# A nanobody against a surface-adhesin protein E-like domain

The target was a surface-adhesin protein E-like domain-containing protein from Gemmatimonadota, possibly a single domain of it. The binding site spanned several strands, their neighboring loops and the start of a helix.

Target sequence: MKASMLVVIGSVLLASPAAAQKLVEIGKTSVGTPVFLEANSVRRANGITTATVRVRLQPPLKHALGDLRSSRTIAMVDCAKQTVATKESWYYLDDAGKKVGMHKEVKIPGFGPSFKGSLADVAMRHLCATPQPR

Starting nanobody: QVQLVETGGGLVQAGGSLRLSCATSGFSFRTPGMGWYRQAPGKERELVASINLGGRTNYADSVKGRFTISRDNAKNTISLEMNSLKPDDTAVYYCNIDPRSDTFLNNWGQGTQVTVSS

Folding the sequences together gives this model.
């Protein structure tokens, strides 16, 4: 049963999350950090675009469980107002995002402007420039 | 859970003073820098003052010499002492972590209203 689920339709071909989590570089921050979008993560509803972005943390962040080396963030974007909020974030102890060191969830998203060249700005500019699929 | 809570706003006459405070609840790692921002009605949100992890400060020209940012690294809090307030300082004031870090969460608080009457 698990093997068929792993083989089937974006199943975990161990890198099968790679098929379900195709990463697309969508830009760089002002300090040159590449920003990746999980291509299948984009949702558009009620004027809000939600998508998952990933970055490698350089330098790593010190944390109680070890150095945090990469992050995965669910961003929420209001393209009409040009504002961004973070809904949820994972910080990983590895570059590939396999071992969670810290997980944060936000109950009430705090929408506001993004600064030019920030992670949020790169995400917003990409997501608001891409036409809504039908 | 990370929350930014701004306090200390209010109504004050021109020439008066206020002290704003910001706490980062639930933050489990040191932030690289923090800042105060403001937004008046119909205007874009602008940086007012910033302070990095080492205590180096930067100020908008419009507030230099009147405002002082300070930081308590042990508590991950920042304060903004505002002196010689002018009606043009009227805005909602927000604190946030410096977004130039790729570790920054873009998640604004509700802010605190500062109103300076003539």
């Amino acid at each position: 049963m698990k093997a068929s689920m792993l083989v089937v339709i974006g199943s975990v071909l161990l890198a099968s999350p790679a098929a379900a989590q195709k990463l697309v570089e969508i830009g760089k921050t002002s300090v040159g950090t590449p920003v990746f979008l999980e291509a299948n993560s984009v949702r558009r509803a009620n004027g809000i675009t939600t998508a998952t972005v990933r970055v490698r943390l350089q330098p790593p962040l010190k944390h109680a469980l070890g150095d945090l080396r990469s992050s995965r963030t669910i961003a929420m974007v209001d393209c009409a107002k040009q504002t961004v909020a973070t809904k949820e974030s994972w910080y990983y102890l590895d570059d590939a995002g396999k071992k969670v060191g810290m997980h944060k969830e936000v109950k009430i998203p705090g929408f506001g402007p993004s600064f030019k060249g920030s992670l949020a700005d790169v995400a917003m500019r990409h997501l608001c420039a891409t036409p809504q699929p039908r | 859970q990370v929350q930014l809570v701004e306090t200390g706003g209010g109504l004050v006459q021109a020439g008066g003073s206020l002290r704003l405070s910001c706490a980062t609840s639930g933050f489990s790692f040191r932030t690289p820098g923090m800042g105060w921002y403001r937004q008046a009605p119909g205007k874009e949100r602008e940086l007012v003052a910033s302070i990095n992890l080492g205590g180096r400060t930067n100020y908008a020209d419009s507030v230099k010499g009147r405002f002082t940012i300070s930081r308590d690294n042990a508590k991950n809090t920042i304060s903004l002492e505002m002196n010689s307030l002018k009606p043009d300082d009227t805005a909602v004031y927000y604190c946030n972590i410096d977004p130039r870090s790729d570790t920054f969460l873009n998640n604004w608080g509700q802010g605190t209203q500062v109103t300076v009457s003539s």

Numbering is sequential along each chain, not by an antibody scheme. All structures and effects were computed, and none was confirmed by experiment. Each variant was built on and compared with the incumbent, the best design so far, and only an improvement was carried forward.

## CDR1 and CDR3 across the strands and loops

The first variant was p.Ser28Thr/p.Asn106Phe. Ser28 had hydrogen-bonded to the target's His63, while Asn106 bonded to the backbone of its Val84 and packed against Ala120. Predicted affinity was lower. The pose shifted, and neither new residue held a steady contact. Binder Arg100 and Ser101 gained bonds to the target's backbone, apparently too little compensation.

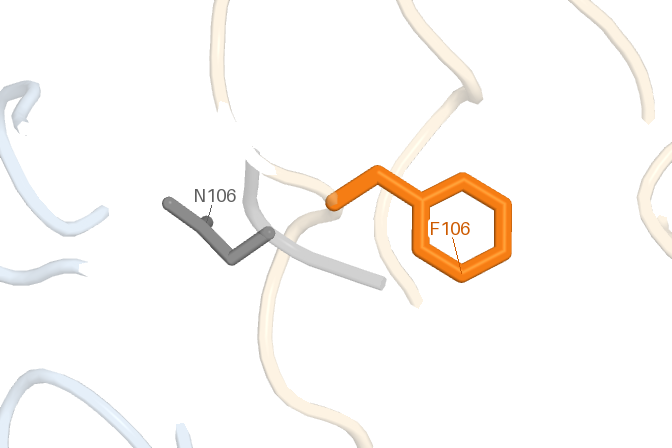
In p.Asn106Phe, the old binder is laid onto the new pose, with the old side chain gray and the new orange; target residues, blue in close-ups, are too distant to appear. Only one of the repeated predictions is pictured each time, with dashes for its possible hydrogen bonds; the text counts only contacts that most of the models share.

In p.Phe29Leu/p.Asp102Leu/p.Asn106Thr, Asn106 changed along with Phe29, which packed on the target's Leu61 and Met102, and Asp102, which hydrogen-bonded to its Thr33. The variant greatly underperformed in silico. No reliable pose emerged; leucine cannot make aspartate's bond, but any of the mutations could have been responsible.

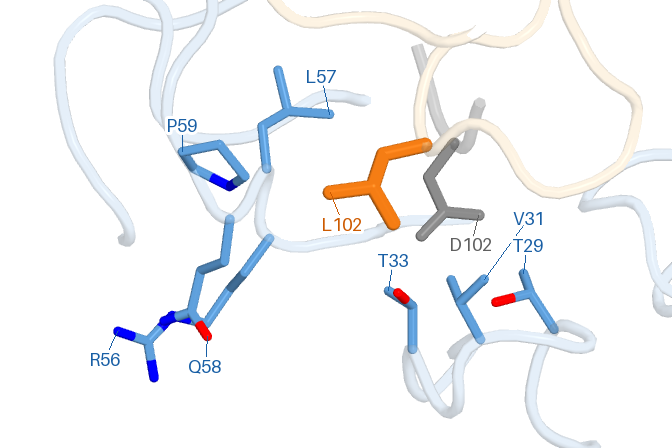
The p.Asp102Leu site is shown with target Thr33, Arg56, Leu57 and Gln58.

Next, p.Gly26Ser/p.Phe29Tyr altered the same phenylalanine and a glycine whose backbone bonded to target Lys104. This was a poorer predicted binder. Its placement was uncertain, though a hydroxyl might suit the greasy Leu61 and Met102 patch poorly.

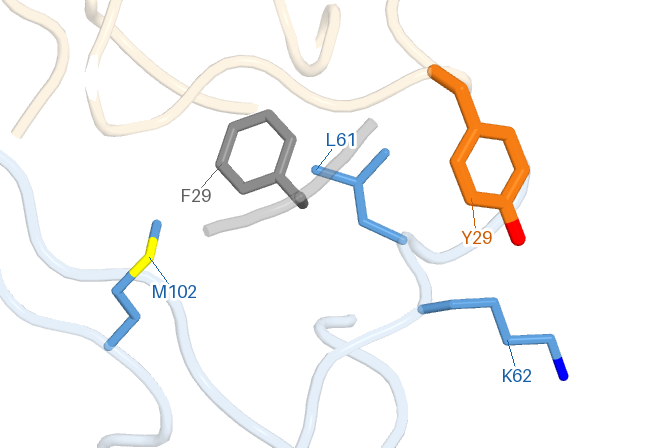
The p.Phe29Tyr variant is laid onto the earlier pose near target Leu61, Lys62 and Met102.

The variant p.Ser28Asn/p.Leu105Asp/p.Asn107Val replaced Ser28, the partner of target His63; Leu105, which grazed target Thr86 and Tyr91; and Asn107, which packed on target Val106 and bonded to the Gly110 backbone. It was inferior by the score. Asp105 formed a salt bridge with target Lys104, and Val107 kept the packing. However, the hydrogen bonds from positions 28 and 107 and the packing of binder Phe29 disappeared, probably outweighing the gains.

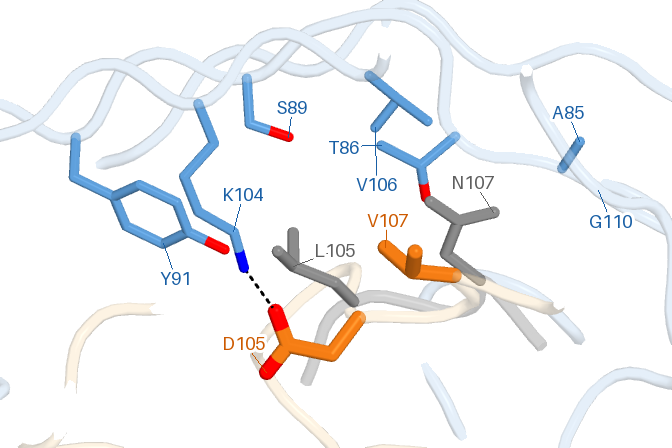
Mutations p.Asn107Val and p.Leu105Asp appear with target Thr86, Lys104, Val106 and Gly110.

With p.Leu105Asp/p.Asn107Arg, the lightly engaged Leu105 again became aspartate, while Asn107, beside target Val106 and Gly110, became arginine. The pair was expected to reduce affinity sharply. No dependable pose was found, but the long, charged arginine may have been hard to accommodate.

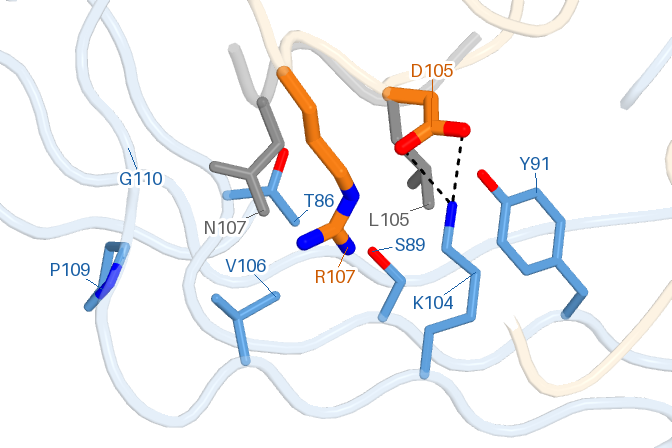
Mutations p.Asn107Arg and p.Leu105Asp are shown near target Tyr91, Lys104 and Val106.

The combination p.Ser28Asp/p.Asn106Trp/p.Asn107Leu changed the residues bonded to target His63, Val84 and Gly110, respectively. Predicted affinity was far lower. The complex could not be modelled confidently; exchanging both small polar asparagines for hydrophobic bulk was a plausible cause.

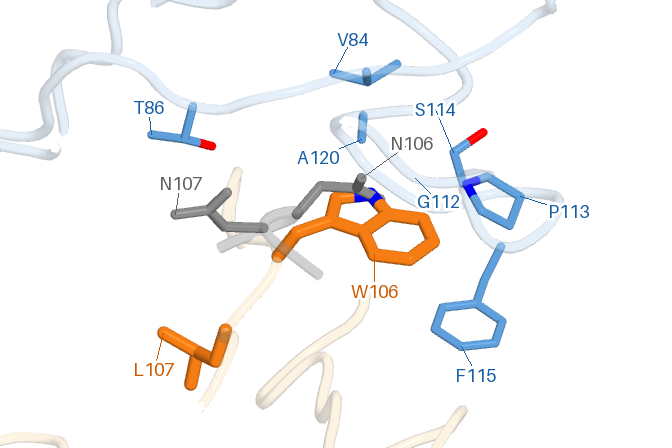
Mutations p.Asn106Trp and p.Asn107Leu appear among target Val84, Thr86, Phe115 and Ala120.

In p.Pro99Ser/p.Leu105Lys, Pro99 had rested on target Phe115, and Leu105 had brushed its Thr86 and Tyr91. The result was a much poorer predicted binder. Without a trustworthy pose, lost proline packing could not be distinguished from an unwelcome positive charge.

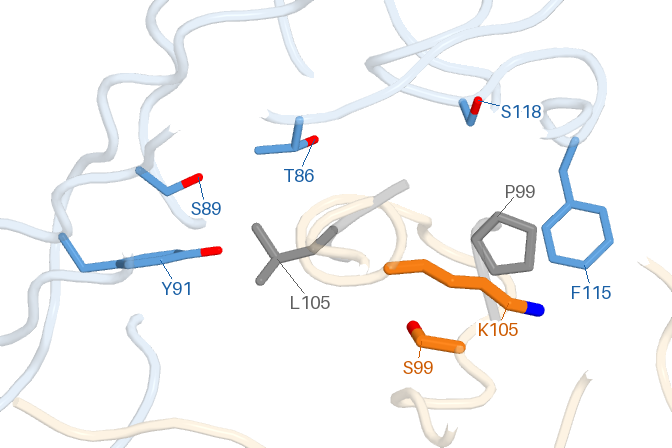
Mutations p.Leu105Lys and p.Pro99Ser are shown with target Thr86, Tyr91 and Phe115.

## CDR3 beside the helix, and CDR1 near the target's Met102

The variant p.Ser28Thr/p.Thr103Pro changed Ser28, bonded to target His63, and Thr103, which skimmed its Leu61 and Tyr91. It outperformed the starting design in silico and became the incumbent. Thr28 only grazed target Met102, and Pro103 its Ser118 and Leu119. Such light contacts did not explain the gain, although proline may have favored a useful loop shape.

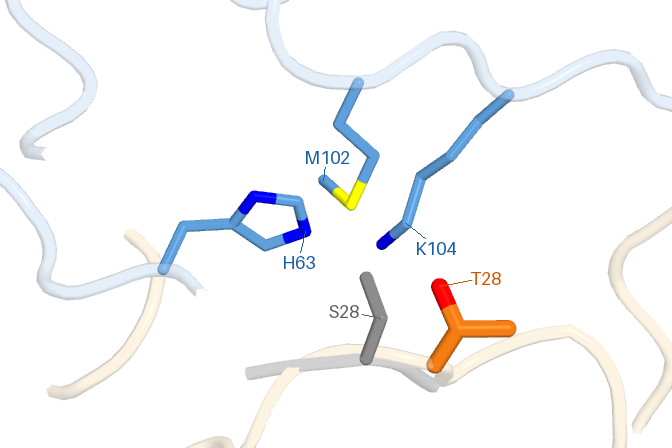
The p.Ser28Thr site is shown with target His63, Met102 and Lys104.

Then came p.Pro32Phe/p.Asn106Gly. Pro32 had no steady contact, and Asn106 now only brushed target Ala85, Thr86 and Phe115. This variant was inferior by the score. In a shifted pose, Phe32 packed on target Met102 and the Gly106 backbone bonded to Thr86. Binder Phe29 lost Met102, however, and binder Phe104 left Val55 and Leu57, which may have cost more.

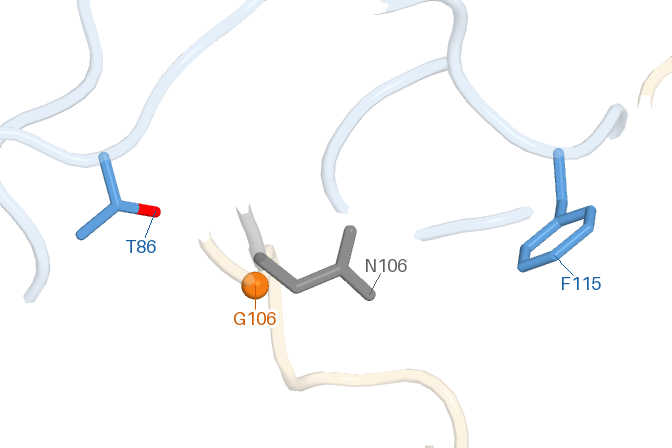
The p.Asn106Gly site appears with target Thr86 and Phe115.

For p.Ser101Asp/p.Phe104Trp, Ser101 had no lasting partner, whereas Phe104 packed on target Val55, Leu57, Tyr91 and Leu119. Predicted affinity was essentially unchanged. Asp101 grazed target Leu61, and Trp104 lay against Thr73, Ala75, Thr86 and Leu119, apparently trading one surface for a comparable one.

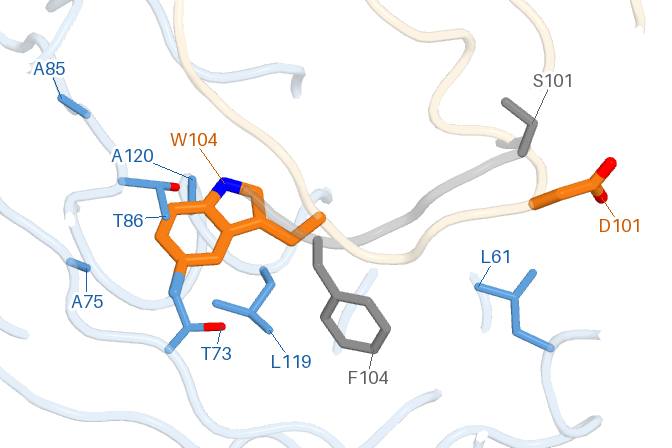
Mutations p.Phe104Trp and p.Ser101Asp are shown with target Leu61, Thr73, Ala75 and Leu119.

The pair p.Pro99Glu/p.Leu105Phe replaced the proline on target Phe115 and a leucine just reaching its Thr86. The variant was level with the incumbent by the score. Glu99 still packed on Phe115, perhaps through its methylene groups, and Phe105 made only glancing contact with target Lys104.

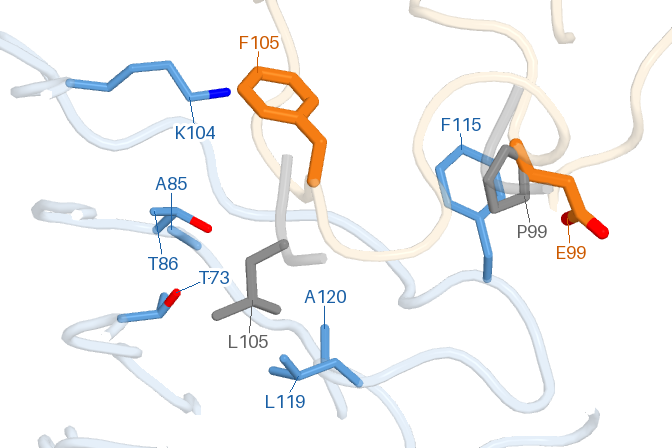
Mutations p.Leu105Phe and p.Pro99Glu appear with target Thr86, Lys104 and Phe115.

In p.Pro103Val/p.Asn106Gly, both old residues were loosely engaged: Pro103 with target Ser118 and Leu119, and Asn106 with Ala85, Thr86 and Phe115. The mutations were expected to enhance affinity and were carried forward. The pose shifted, with Val103 brushing target Leu61, Tyr91 and Leu119, and binder Phe104 leaving Val55 and Leu57. Binder Gly106 and Ser101 formed backbone-to-backbone bonds with target Thr86 and Leu119, respectively. Since Gly106 had also appeared in a poorer variant, the benefit probably depended on its companion, perhaps because removing proline freed the loop.

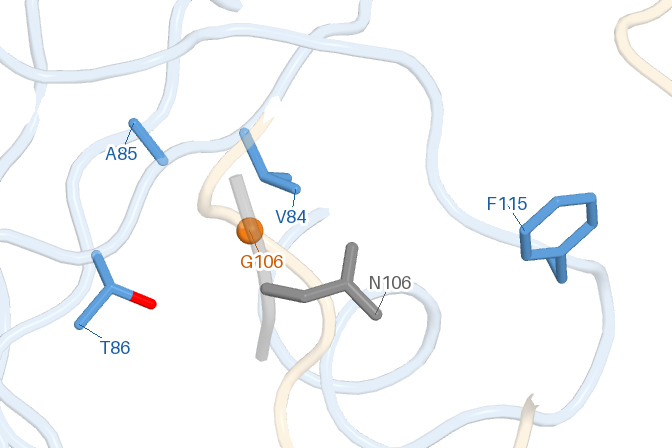
The p.Asn106Gly site is shown with target Val84, Ala85, Thr86 and Phe115.

## The target's Leu61 loop and the surface under CDR3

The variant p.Thr31Glu/p.Pro32Phe/p.Asp98Glu changed Thr31, which packed on target Leu61, and two residues without steady contacts. It was a far better predicted binder and became the incumbent. Glu31 packed against and hydrogen-bonded to target His63, Phe32 covered Leu61 and Met102, and Glu98 remained unengaged. Binder Val2 also gained packing on target Val106, as did Thr28 on Met102 and Lys104. An aromatic ring on hydrophobic side chains, beside a carboxylate paired with histidine, plausibly anchored CDR1, though no mutation was tested alone.

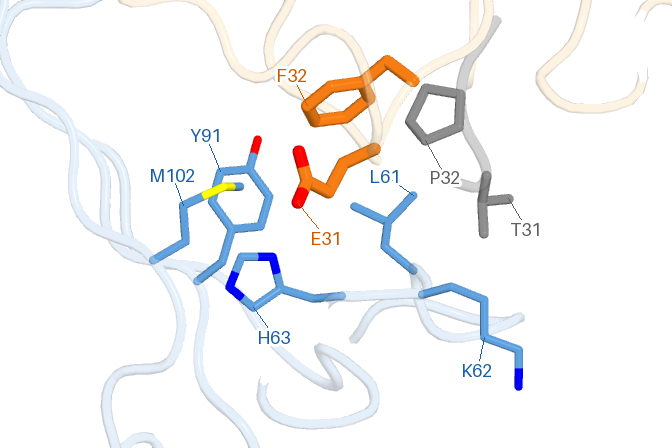
Mutations p.Thr31Glu and p.Pro32Phe appear with target Leu61, His63 and Met102, the old binder laid onto the new pose.

Next was p.Asp102Val/p.Phe104Asn. Asp102 now packed on target Leu57 and bonded to the Gln58 backbone, while Phe104 sat against target Thr73, Ala75, Val84, Leu119 and Ala120. Predicted affinity was much lower. No credible pose remained, plausibly because valine could not make that side-chain bond and asparagine was too small and polar for the largely hydrophobic patch.

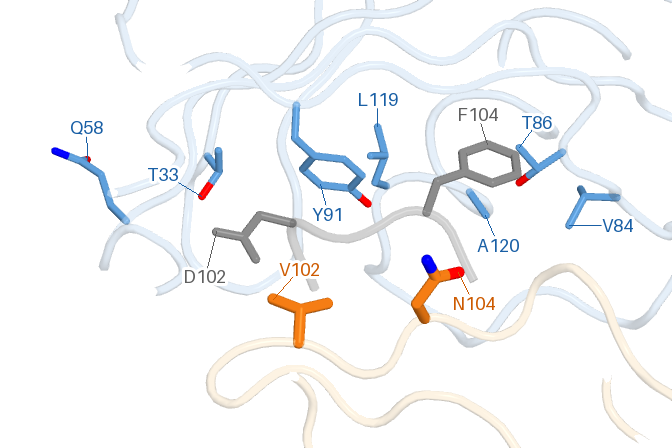
The p.Phe104Asn/p.Asp102Val variant is laid onto the earlier pose near target Gln58, Val84 and Leu119.

In p.Phe27Gly/p.Leu105Ile, Phe27 had grazed target Lys104, and Leu105 had packed on its Phe115. The variant performed about equally in silico. Gly27 stayed marginal, and Ile105 brushed target Val84 and Ala120. Binder Glu31 gained a salt bridge to target Lys104, possibly offsetting packing lost by binder Val2 and Thr28.

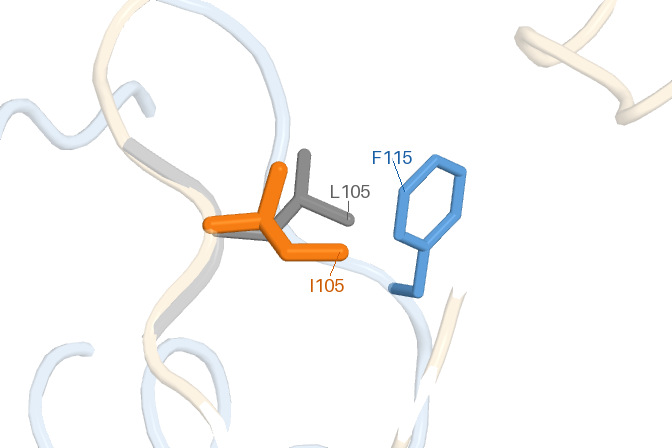
The p.Leu105Ile site is shown with target Phe115.

The combination p.Arg100Ser/p.Ser101Tyr/p.Phe104Leu altered Arg100, which bonded to the target's Pro59 backbone and packed on Pro59 and Leu61; Ser101, backbone-bonded to target Leu119; and Phe104 in its hydrophobic patch. It was far inferior by the score. The pose was unresolved, but shortening both Arg100 and Phe104 probably removed important packing.

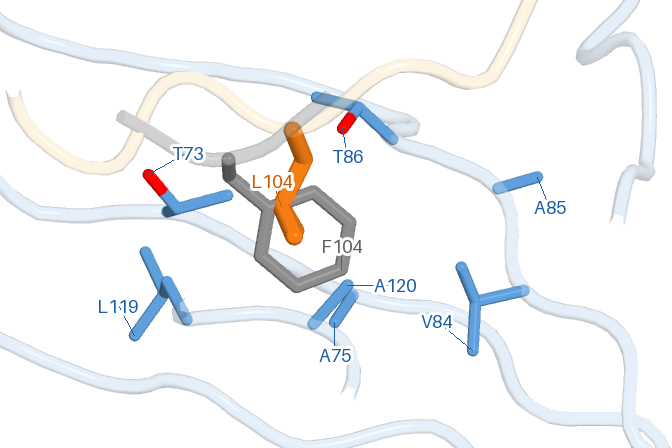
The p.Phe104Leu site appears with target Thr73, Ala75, Val84, Leu119 and Ala120.

In p.Phe32Tyr/p.Gly106Thr/p.Asn107Phe, Phe32 had covered target Leu61 and Met102, Gly106 had bonded to the Thr86 backbone, and Asn107 had skimmed Thr86, Val106 and Gly110. This variant underperformed by a wide margin in silico. It could not be placed reliably; added bulk may have obstructed the close approach of the backbones.

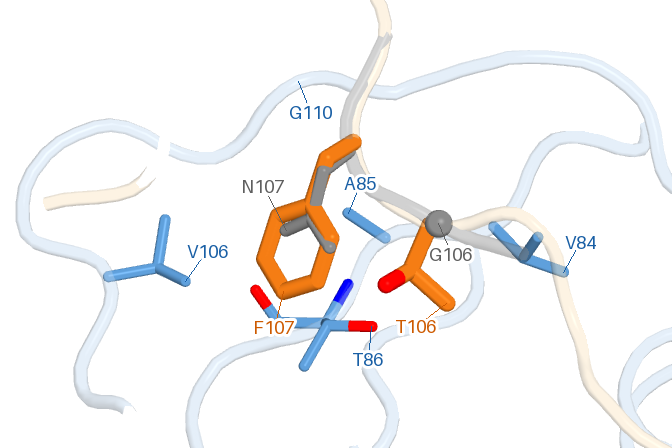
Mutations p.Gly106Thr and p.Asn107Phe are laid onto the earlier pose near target Thr86, Val106 and Gly110.

## The whole interface

The best design carried p.Ser28Thr/p.Thr31Glu/p.Pro32Phe/p.Asp98Glu/p.Thr103Val/p.Asn106Gly. It had a confidently modelled interface and was a far better predicted binder than the starting nanobody.

Final nanobody: QVQLVETGGGLVQAGGSLRLSCATSGFTFREFGMGWYRQAPGKERELVASINLGGRTNYADSVKGRFTISRDNAKNTISLEMNSLKPDDTAVYYCNIEPRSDVFLGNWGQGTQVTVSS

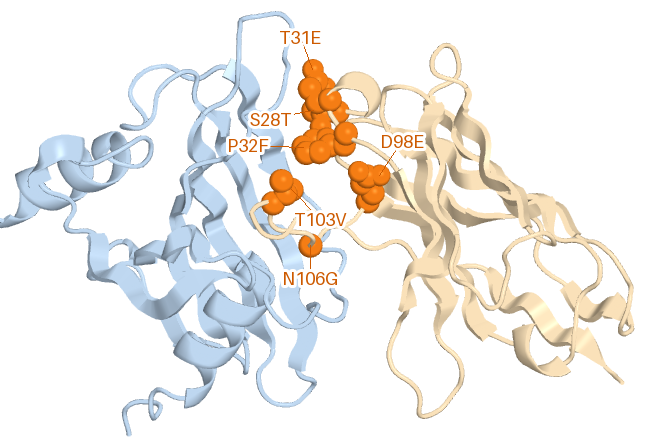
The final complex shows the target pale blue, the binder pale orange and the changed side chains as orange spheres.

In CDR1, the predictions favored phenylalanine at 32 over the target's Leu61 and Met102, with glutamate at 31 beside its His63. In CDR3, they favored a large aromatic at 104 near the target's Leu119, with Arg100 and Asp102 bonding to its backbone at Pro59 and Gln58. Binder Ser101 and Gly106, alongside Val103, supplied backbone bonds to target Leu119 and Thr86. The unchanged framework residues Tyr37, Arg45 and Trp108 held the target's loop from Gly110 to Phe115.

Hydrophobic swaps at binder position 105 appeared tolerated. The predictions disfavored variants with a charge there, a hydrophobic residue at 102, a smaller one at 104, bulk at 106, or a replacement for Phe29 or Asn107. Because mutations always came in groups, these preferences remain inferences about combinations.